The target is a plant O-methyltransferase dimerisation domain-containing protein from Actinomycetes.

Target sequence: MTFNLQATRDVVEIITGGWRAQALYTAVKLGLPDHVEAGRTTRSELAESAGVNEEGIQRLMRLLVAMGVFEGNGSTGYRNTEVSAALLDGPSPCATCACSTARSSTPPGDTPTTP

Starting antibody Fv, with each chain numbered sequentially: VH: EVKLEESGGGLVQPGGSMKLSCAASGFTFSIKSFDWVRQSPEKGLEWVAEIHAPEDGGAIHYAESVKGRFTVSRDDSKSSVYLQMNSLRAEDTGIYYCSGNDEKYWGQGTLVTVSA VL: QVVLTQSPGIMSASPGEKVTITCSASSSVERMYWFQQKPGTSPKLWIYSASNLRSGVPARFRGSGSGTSYSLTISRMEAEDAATYYCQQRYGGLKTFGGGTKLEIK

Predicted structure:
């Protein structure tokens, strides 16, 4: 039996696509791009303004920074990029699309939103 | 319940040294930044130093008035923050507060008196 | 170094009166914060990033301003609001407090 590295890589890309979509959905649902734009930029400030715990913000922002959605860190403060700026408040097709895509992958027994 | 408790203050002569400690509990210490802030009747509140979470690169910043004389450090295994103060001056007299998590939490302070 | 000038240094207000405390910076700052302190207690973070009330702060408080000019407003003074208020700026990893405004109840 021959292991196919390209097929394995393709499966990982499909699986991680679901994780990326969920992370993006959560960022939009929590209003993180809008909070950052308004000057609420540290991990503590994002947690307070979004009403979630800091450990959750840390895990989410670590992934979003790795994806290139945000820049910076929780102590100095995060910054919007062109990617997260496309999700800013208003009638944005990107923000609407991110929310719709994430909802289609509902986990068993859970809400469509995390963390 | 979040708790910050400073210790190590007291009387010291000019030119002397002193080390303050701050014991923290009730939150995830390793993802928090911490500050030292002092207060005196002459100057009011004066920020002294900040130390970032190690995950965020562990940056350290000092007020110009203490740079080169004071050293802030943290020991995450003990959930503690420290302020080593050297070459103390009369103007360093005050109540020293430990504050944590972007200055959301504050201890009760420890008095430092620098007097001949 | 950024210098913050608070005005007034001391003021009194009657219950129900509108109170405004100002904080002027010597140069533009990145973020402005407000702290409340009562005698014999530690400072409390009151307003973060210019205009955001910390959880538990009464809605009668408001923070506003940008650039070099910031203010804290109490729409209707209450006895429990008597305290000293400090502004704090943050820029380039450095922090500076204002001199404080002592607010007393008449």
């Amino acid at each position: 039996m021959t292991f196919n590295l390209q097929a394995t890589r393709d499966v990982v890309e499909i699986i991680t696509g679901g994780w990326r979509a969920q992370a993006l959905y959560t960022a939009v649902k929590l209003g993180l791009p809008d909070h950052v734009e308004a000057g609420r930029t540290t991990r503590s400030e994002l947690a307070e303004s979004a009403g979630v715990n800091e450990e959750g913000i840390q895990r989410l922002m670590r992934l979003l920074v790795a994806m290139g959605v945000f820049e910076g860190n929780g102590s100095t403060g995060y910054r919007n990029t062109e990617v997260s700026a496309a999700l800013l408040d208003g009638p944005s097709p990107c923000a609407t699309c991110a929310c719709s895509t994430a909802r289609s992958s509902t986990p068993p027994g859970d809400t469509p939103t995390t963390p | 319940e979040v708790k910050l408790e400073e210790s190590g203050g007291g009387l010291v002569q000019p030119g002397g040294s002193m080390k303050l400690s701050c014991a923290a509990s009730g939150f995830t210490f390793s993802i928090k930044s911490f500050d030292w802030v002092r207060q005196s009747p002459e100057k009011g509140l004066e920020w002294v130093a900040e130390i970032h979470a190690p995950e965020d690169g562990g940056a350290i910043h000092y007020a110009e008035s203490v740079k080169g004389r004071f050293t802030v450090s943290r020991d995450d295994s003990k959930s503690s923050v420290y302020l080593q103060m050297n070459s103390l001056r009369a103007e360093d007299t005050g109540i020293y507060y430990c504050s944590g998590n972007d200055e959301k939490y504050w201890g009760q302070g420890t008095l430092v008196t620098v007097s001949a | 170094q950024v210098v913050l000038t608070q005005s007034p240094g001391i003021m009194s207000a009657s219950p129900g009166e509108k109170v405004t405390i100002t904080c002027s910076a010597s140069s533009s700052v990145e973020r402005m914060y407000w702290f409340q302190q009562k005698p014999g207690t530690s400072p409390k973070l009151w307003i973060y990033s210019a205009s955001n009330l910390r959880s538990g702060v009464p809605a009668r408080f408001r923070g506003s301003g940008s650039g070099t000019s910031y203010s804290l407003t109490i729409s209707r003074m209450e006895a429990e609001d008597a305290a000293t208020y400090y502004c704090q700026q943050r820029y380039g990893g450095l922090k500076t407090f204002g001199g404080g405004t002592k607010l007393e109840i008449k």

All structures and outcomes here come from computed predictions, and no affinity was measured.

The first variant, H:I31V + L:S49A, was predicted to impair binding. (H: and L: mark the antibody's heavy and light chains; residues without a prefix are the target's.) In CDR-H1, H:Ile31 had rested against Arg43, Glu54 and Glu55, whereas the shorter valine kept only the backbone hydrogen bond to Arg43. In CDR-L2, alanine lacked the hydroxyl of L:Ser49 and lost its hydrogen bond to the Gly39 backbone. Either loss could have been responsible, and the starting design remained the baseline.

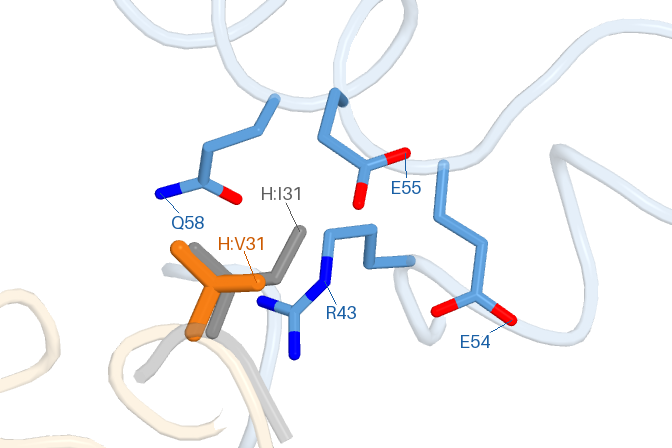
H:I31V near Arg43, Glu54, Glu55 and Gln58, with the old side chain gray, the new one orange and target residues blue. Here and below, any dashes link polar atoms that lie close in one sampled model; some don't hold up in repeat predictions, and the text doesn't count them.

With H:T28P + L:S49I, the modelled interaction got weaker. Proline still touched Glu55 but could not replace the hydrogen bond from H:Thr28 in CDR-H1. L:Ile49 traded the serine's bond to Gly39 for contact with Arg40 and Glu45, while L:Tyr33 lost its packing against Glu45. The effects of the two swaps could not be separated, and neither was kept.

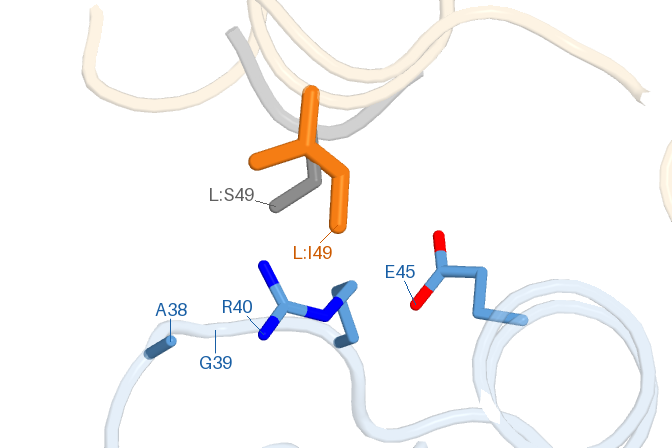
L:S49I beside Ala38, Gly39, Arg40 and Glu45.

H:S33D + L:R31K was predicted to improve binding. H:Ser33 in CDR-H1 had only grazed Ser75, but aspartate formed a salt bridge with Arg43 and lay against Ser75, hydrogen bonding to it. A carboxylate suits a site that offers both a positive charge and a hydroxyl. In CDR-L1, L:Lys31 preserved the arginine's salt bridge with Glu45 and added hydrogen bonds to Thr41 and the Gly39 backbone. Both swaps plausibly helped, despite small losses nearby, and the pair became the baseline.

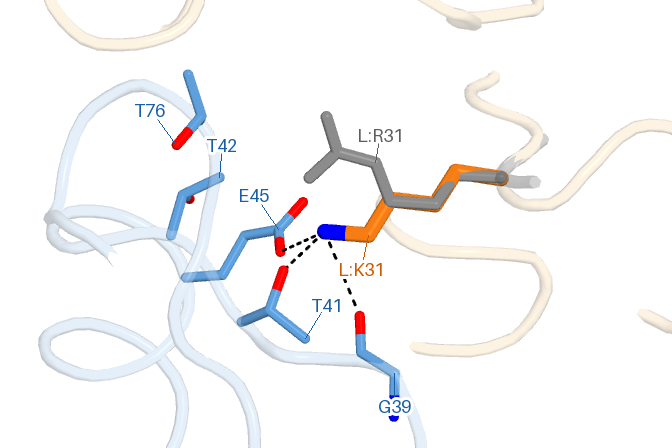
L:R31K among Gly39, Thr41, Thr42, Glu45 and Thr76.

H:D102N, in CDR-H3, left predicted binding about the same. The aspartate had hydrogen bonded to Thr42 and Ser44 while sitting close to the like charge of Glu45. Asparagine removed that repulsion and bonded to Glu45, but gave up the original contacts. Gain and loss apparently cancelled, so H:Asp102 stayed.

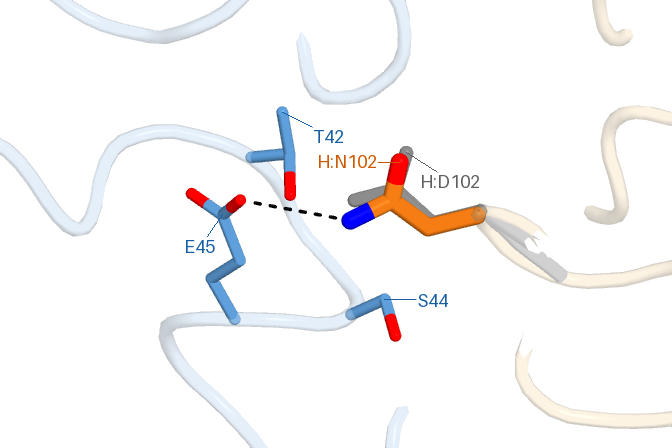
H:D102N next to Thr42, Ser44 and Glu45.

After L:S55A, the modelled interface was essentially unchanged. This CDR-L2 position reached Glu48 through its backbone, and alanine made the same hydrogen bond. The serine hydroxyl therefore seemed dispensable, although removing it earned no place in the baseline.

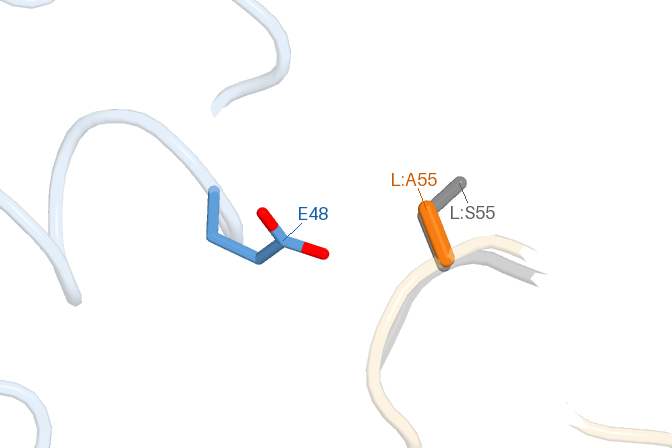
L:S55A alongside Glu48.

Swapping in H:H52E made the modelled interaction much weaker. Glutamate touched Ser75 just as the CDR-H2 histidine had, but H:Asp33 lost its salt bridge with Arg43 and all its contact with Ser75. A likely explanation is that another carboxylate, close to H:Asp33 and H:Asp56, crowded too much negative charge together. The swap was dropped.

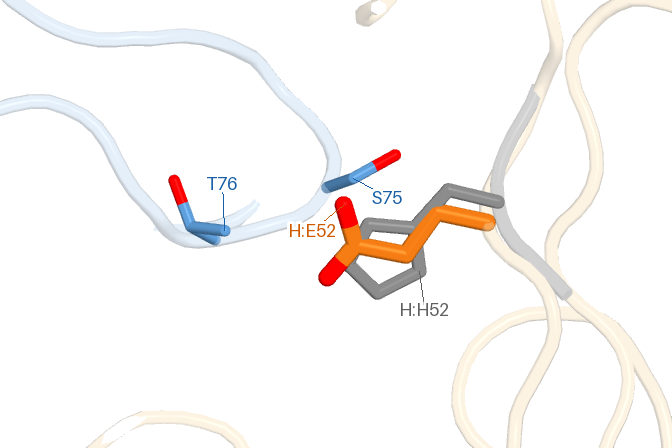
H:H52E by Ser75 and Thr76.

The modelled interface improved with H:A53I, also in CDR-H2. Alanine had been at the fringe of Arg43 and Ser75, and isoleucine was only marginally in touch with those residues and Gln58. H:Ile31 even lost a contact with Gln58. The contacts did not explain the gain, though a larger side chain might have filled space or steadied the loop. H:Ile53 joined the baseline.

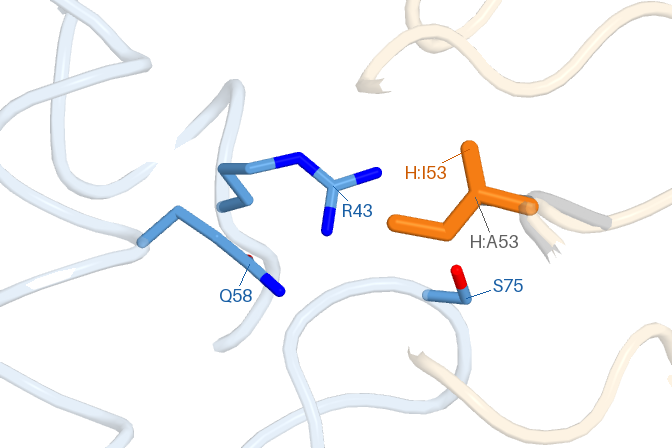
H:A53I facing Arg43, Gln58 and Ser75.

L:N52D made little difference to predicted binding. In CDR-L2, the asparagine's hydrogen bond with Arg40 became a salt bridge, while L:Tyr48 lost contact with that arginine. A charge pair often adds little over a good neutral hydrogen bond, because charged groups are costly to pull out of water. The baseline kept asparagine.

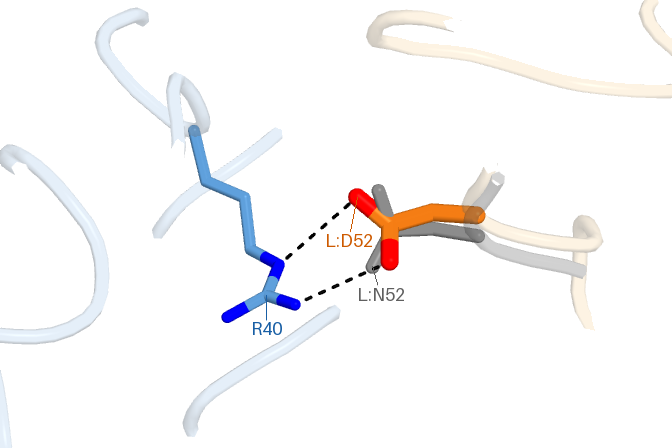
L:N52D with Arg40.

H:E55N was predicted to impair binding severely. H:Glu55 in CDR-H2 had formed a salt bridge with Arg62 and had lain against Gln58, hydrogen bonding to it. Asparagine, shorter and uncharged, scarcely reached Arg62 and lost Gln58, and the bond from H:Asp56 to Gln58 also disappeared. New contacts elsewhere did not compensate, which suggested that this helix called for the glutamate's charge, reach or both. It was retained.

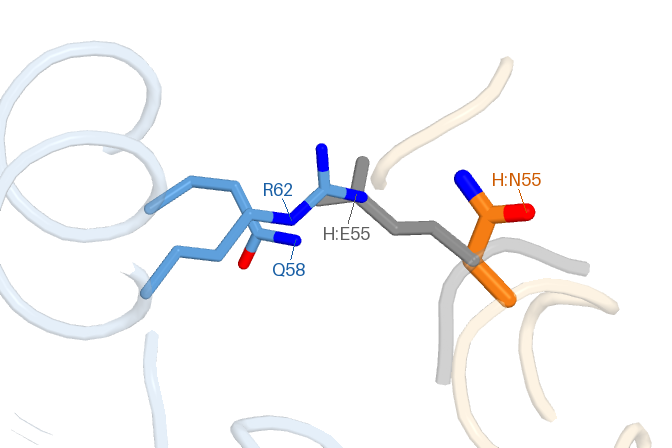
H:E55N opposite Gln58 and Arg62.

With L:S49V, the modelled interaction got stronger. Valine gave up the serine's hydrogen bond to Gly39 and instead nestled against Gly39, Arg40 and Glu45. Even charged residues have nonpolar stems that a small hydrophobic group can cover. Further away, new salt bridges linked H:Lys32 to Glu55 and H:Lys104 to Glu54, although CDR-H2 lost some contact with Gln58. Valine may have been the best size for the site, but alanine and isoleucine had been tried only with other swaps and on an earlier baseline, so that comparison was uncertain. L:Val49 was carried forward.

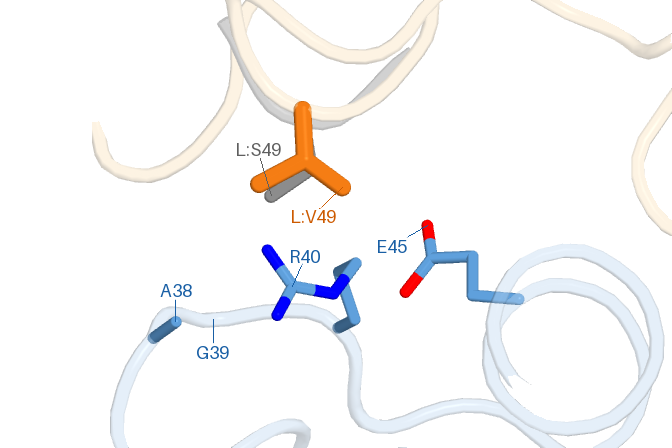
L:S49V against Ala38, Gly39, Arg40 and Glu45.

The modelled interface deteriorated sharply with H:D33S + L:S55N. The variant could not be placed reliably on the target, so its contacts were unknown. In the baseline, H:Asp33 had engaged Arg43 and Ser75, whereas L:Ser55 had supplied just a backbone bond to Glu48. Removing the aspartate was the more obvious suspect, but the starting design had managed with serine there, and L:Asn55 was never tested alone. Both swaps were discarded.

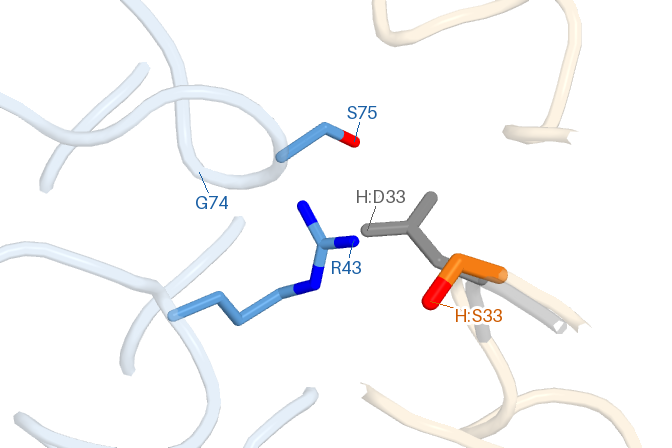
H:D33S near Arg43, Gly74 and Ser75, with the variant laid onto the baseline's pose.

For H:I53H, the prediction was a large loss of binding. Isoleucine had sat loosely by Arg43, Gln58 and Ser75, and histidine made no consistent target contact at all. CDR-H1 suffered too, as H:Thr28 lost Glu55 and H:Ile31 lost Glu54. The bulky, rigid ring may have fitted poorly and shifted the heavy chain on the target. Isoleucine stayed in place.

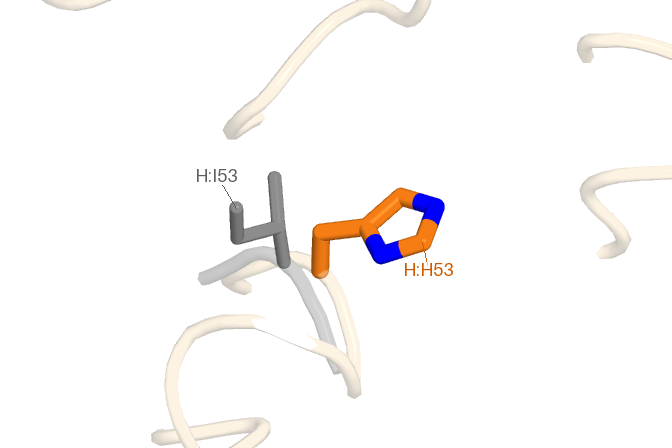
H:I53H, with the old binder laid onto the new pose and no target residue close enough to draw.

Combining H:H52L + L:R54H left the modelled interaction about as strong as before. Leucine maintained the histidine's contact with Ser75. In CDR-L2, L:His54 lay against Glu48 and hydrogen bonded to it, where arginine had hardly reached, but the salt bridge from H:Lys32 to Glu55 was lost. Offsetting effects were possible, yet the result fitted the idea that heavy-chain position 52 tolerated a neutral side chain better than an acid. The baseline did not change.

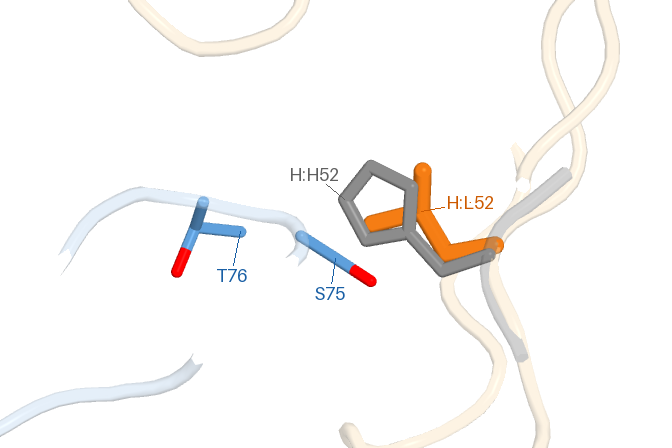
H:H52L by Ser75 and Thr76.

H:I53N was predicted neither to improve nor to impair binding appreciably. Asparagine added a hydrogen bond to Ser75 that isoleucine could not make, while H:Ile31 lost contact with Glu54. Since isoleucine had beaten alanine, asparagine matched it and histidine fell far short, moderate size seemed more important here than hydrophobicity. H:Ile53 was kept.

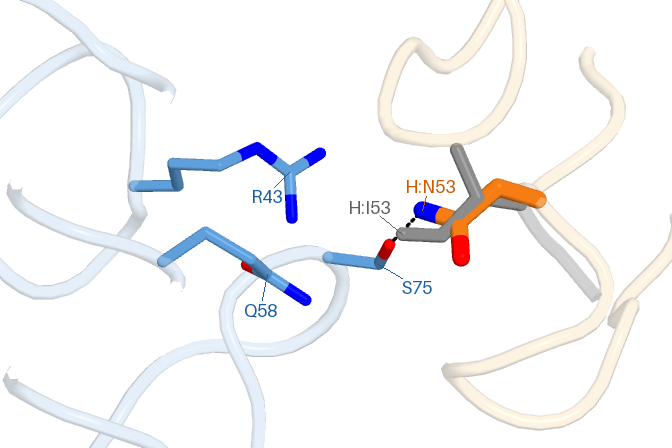
H:I53N facing Arg43, Gln58 and Ser75.

The framework swap L:Y48R made the modelled interaction weaker. Tyrosine had spread across Arg40, Glu45 and Glu48 and hydrogen bonded to the backbone of the target's Ser49. Arginine gained a salt bridge with Glu48 and still touched Glu45, but lost Arg40 and Ser49. The broad ring probably covered this mixed-charge surface better than a flexible cation, which would also have been near the positive Arg40. The tyrosine remained.

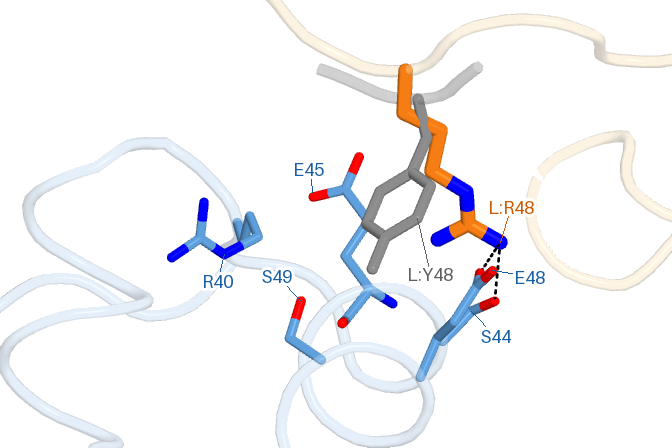
L:Y48R among Arg40, Ser44, Glu45, Glu48 and Ser49.

With H:I31Y, the modelled interface held roughly level. Tyrosine preserved the backbone bond to Arg43 and the contact with Glu55, and exchanged Glu54 for Gln58. CDR-H2 regained contacts with Gln58, but H:Thr28 and H:Lys32 both lost their hold on Glu55. The larger side chain seemed merely to redistribute contacts, and it was not adopted.

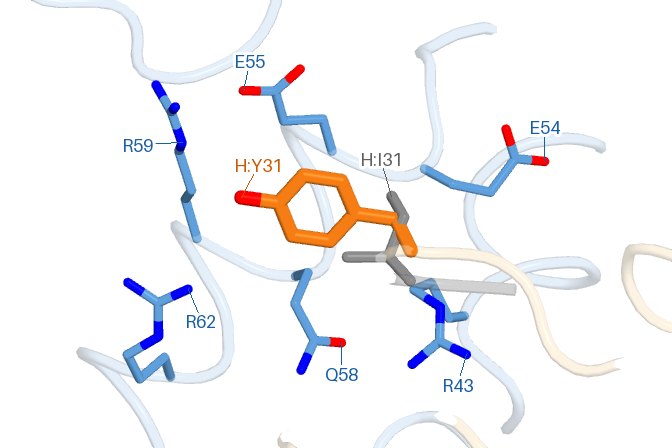
H:I31Y near Arg43, Glu54, Glu55, Gln58, Arg59 and Arg62.

H:D56T was predicted to impair binding drastically, and no dependable pose emerged. In CDR-H2, H:Asp56 had formed a salt bridge with Arg43, touched Asn73 and Ser75, and hydrogen bonded to both the backbone and side chain of Ser75. Threonine is neutral and branches close to the backbone, so it presumably could not tie the arginine and that loop together in the same way. The aspartate stayed.

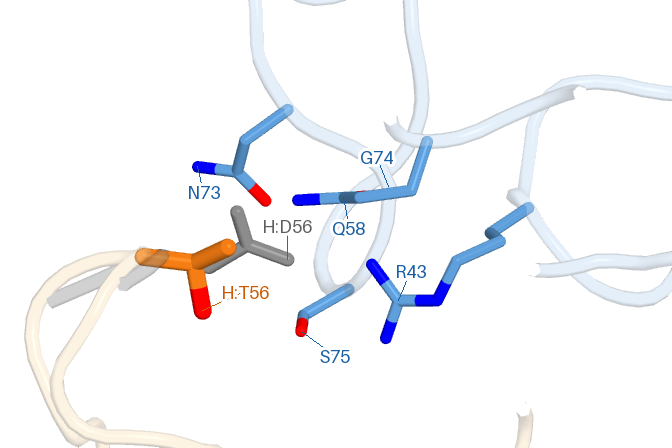
H:D56T beside Arg43, Gln58, Asn73, Gly74 and Ser75, with the variant laid onto the baseline's pose.

The best design overall carried H:S33D + H:A53I + L:R31K + L:S49V. Its interface was modelled with confidence, and its predicted binding was far better than that of the starting design.

Final sequence: VH: EVKLEESGGGLVQPGGSMKLSCAASGFTFSIKDFDWVRQSPEKGLEWVAEIHIPEDGGAIHYAESVKGRFTVSRDDSKSSVYLQMNSLRAEDTGIYYCSGNDEKYWGQGTLVTVSA VL: QVVLTQSPGIMSASPGEKVTITCSASSSVEKMYWFQQKPGTSPKLWIYVASNLRSGVPARFRGSGSGTSYSLTISRMEAEDAATYYCQQRYGGLKTFGGGTKLEIK

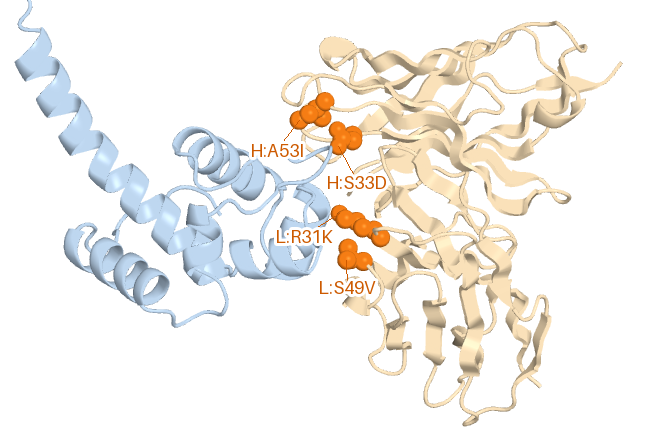
The final complex, with the target pale blue, the binder pale orange and the side chains that differ from the start as orange spheres.

For this target, the predictions favored acidic heavy-chain side chains facing its arginines: H:Asp56 at Arg43 and the Asn73 to Ser75 loop, and H:Glu55 at Gln58 and Arg62. H:Asp33 appeared to reinforce the first of these sites, though it was only ever changed as part of a pair. The target's glutamates were met by lysines, with H:Lys32 at Glu54 and Glu55, H:Lys104 at Glu48 and Glu54, and L:Lys31 at Glu45, but none of these was tested alone. Around Arg40 and Glu45, the models preferred close packing from an aromatic L:Tyr48 and a compact, hydrophobic L:Val49. Heavy-chain position 53 did best with a medium-sized residue, either isoleucine or asparagine.

The changes the predictions disfavored most were replacing H:Glu55 or H:Asp56 with a small neutral residue, adding an acid at heavy-chain position 52, and putting histidine at 53. They also gave no reason to chase salt bridges for their own sake, since a new one brought no gain at light-chain position 52 and did not make up for losing the tyrosine at 48.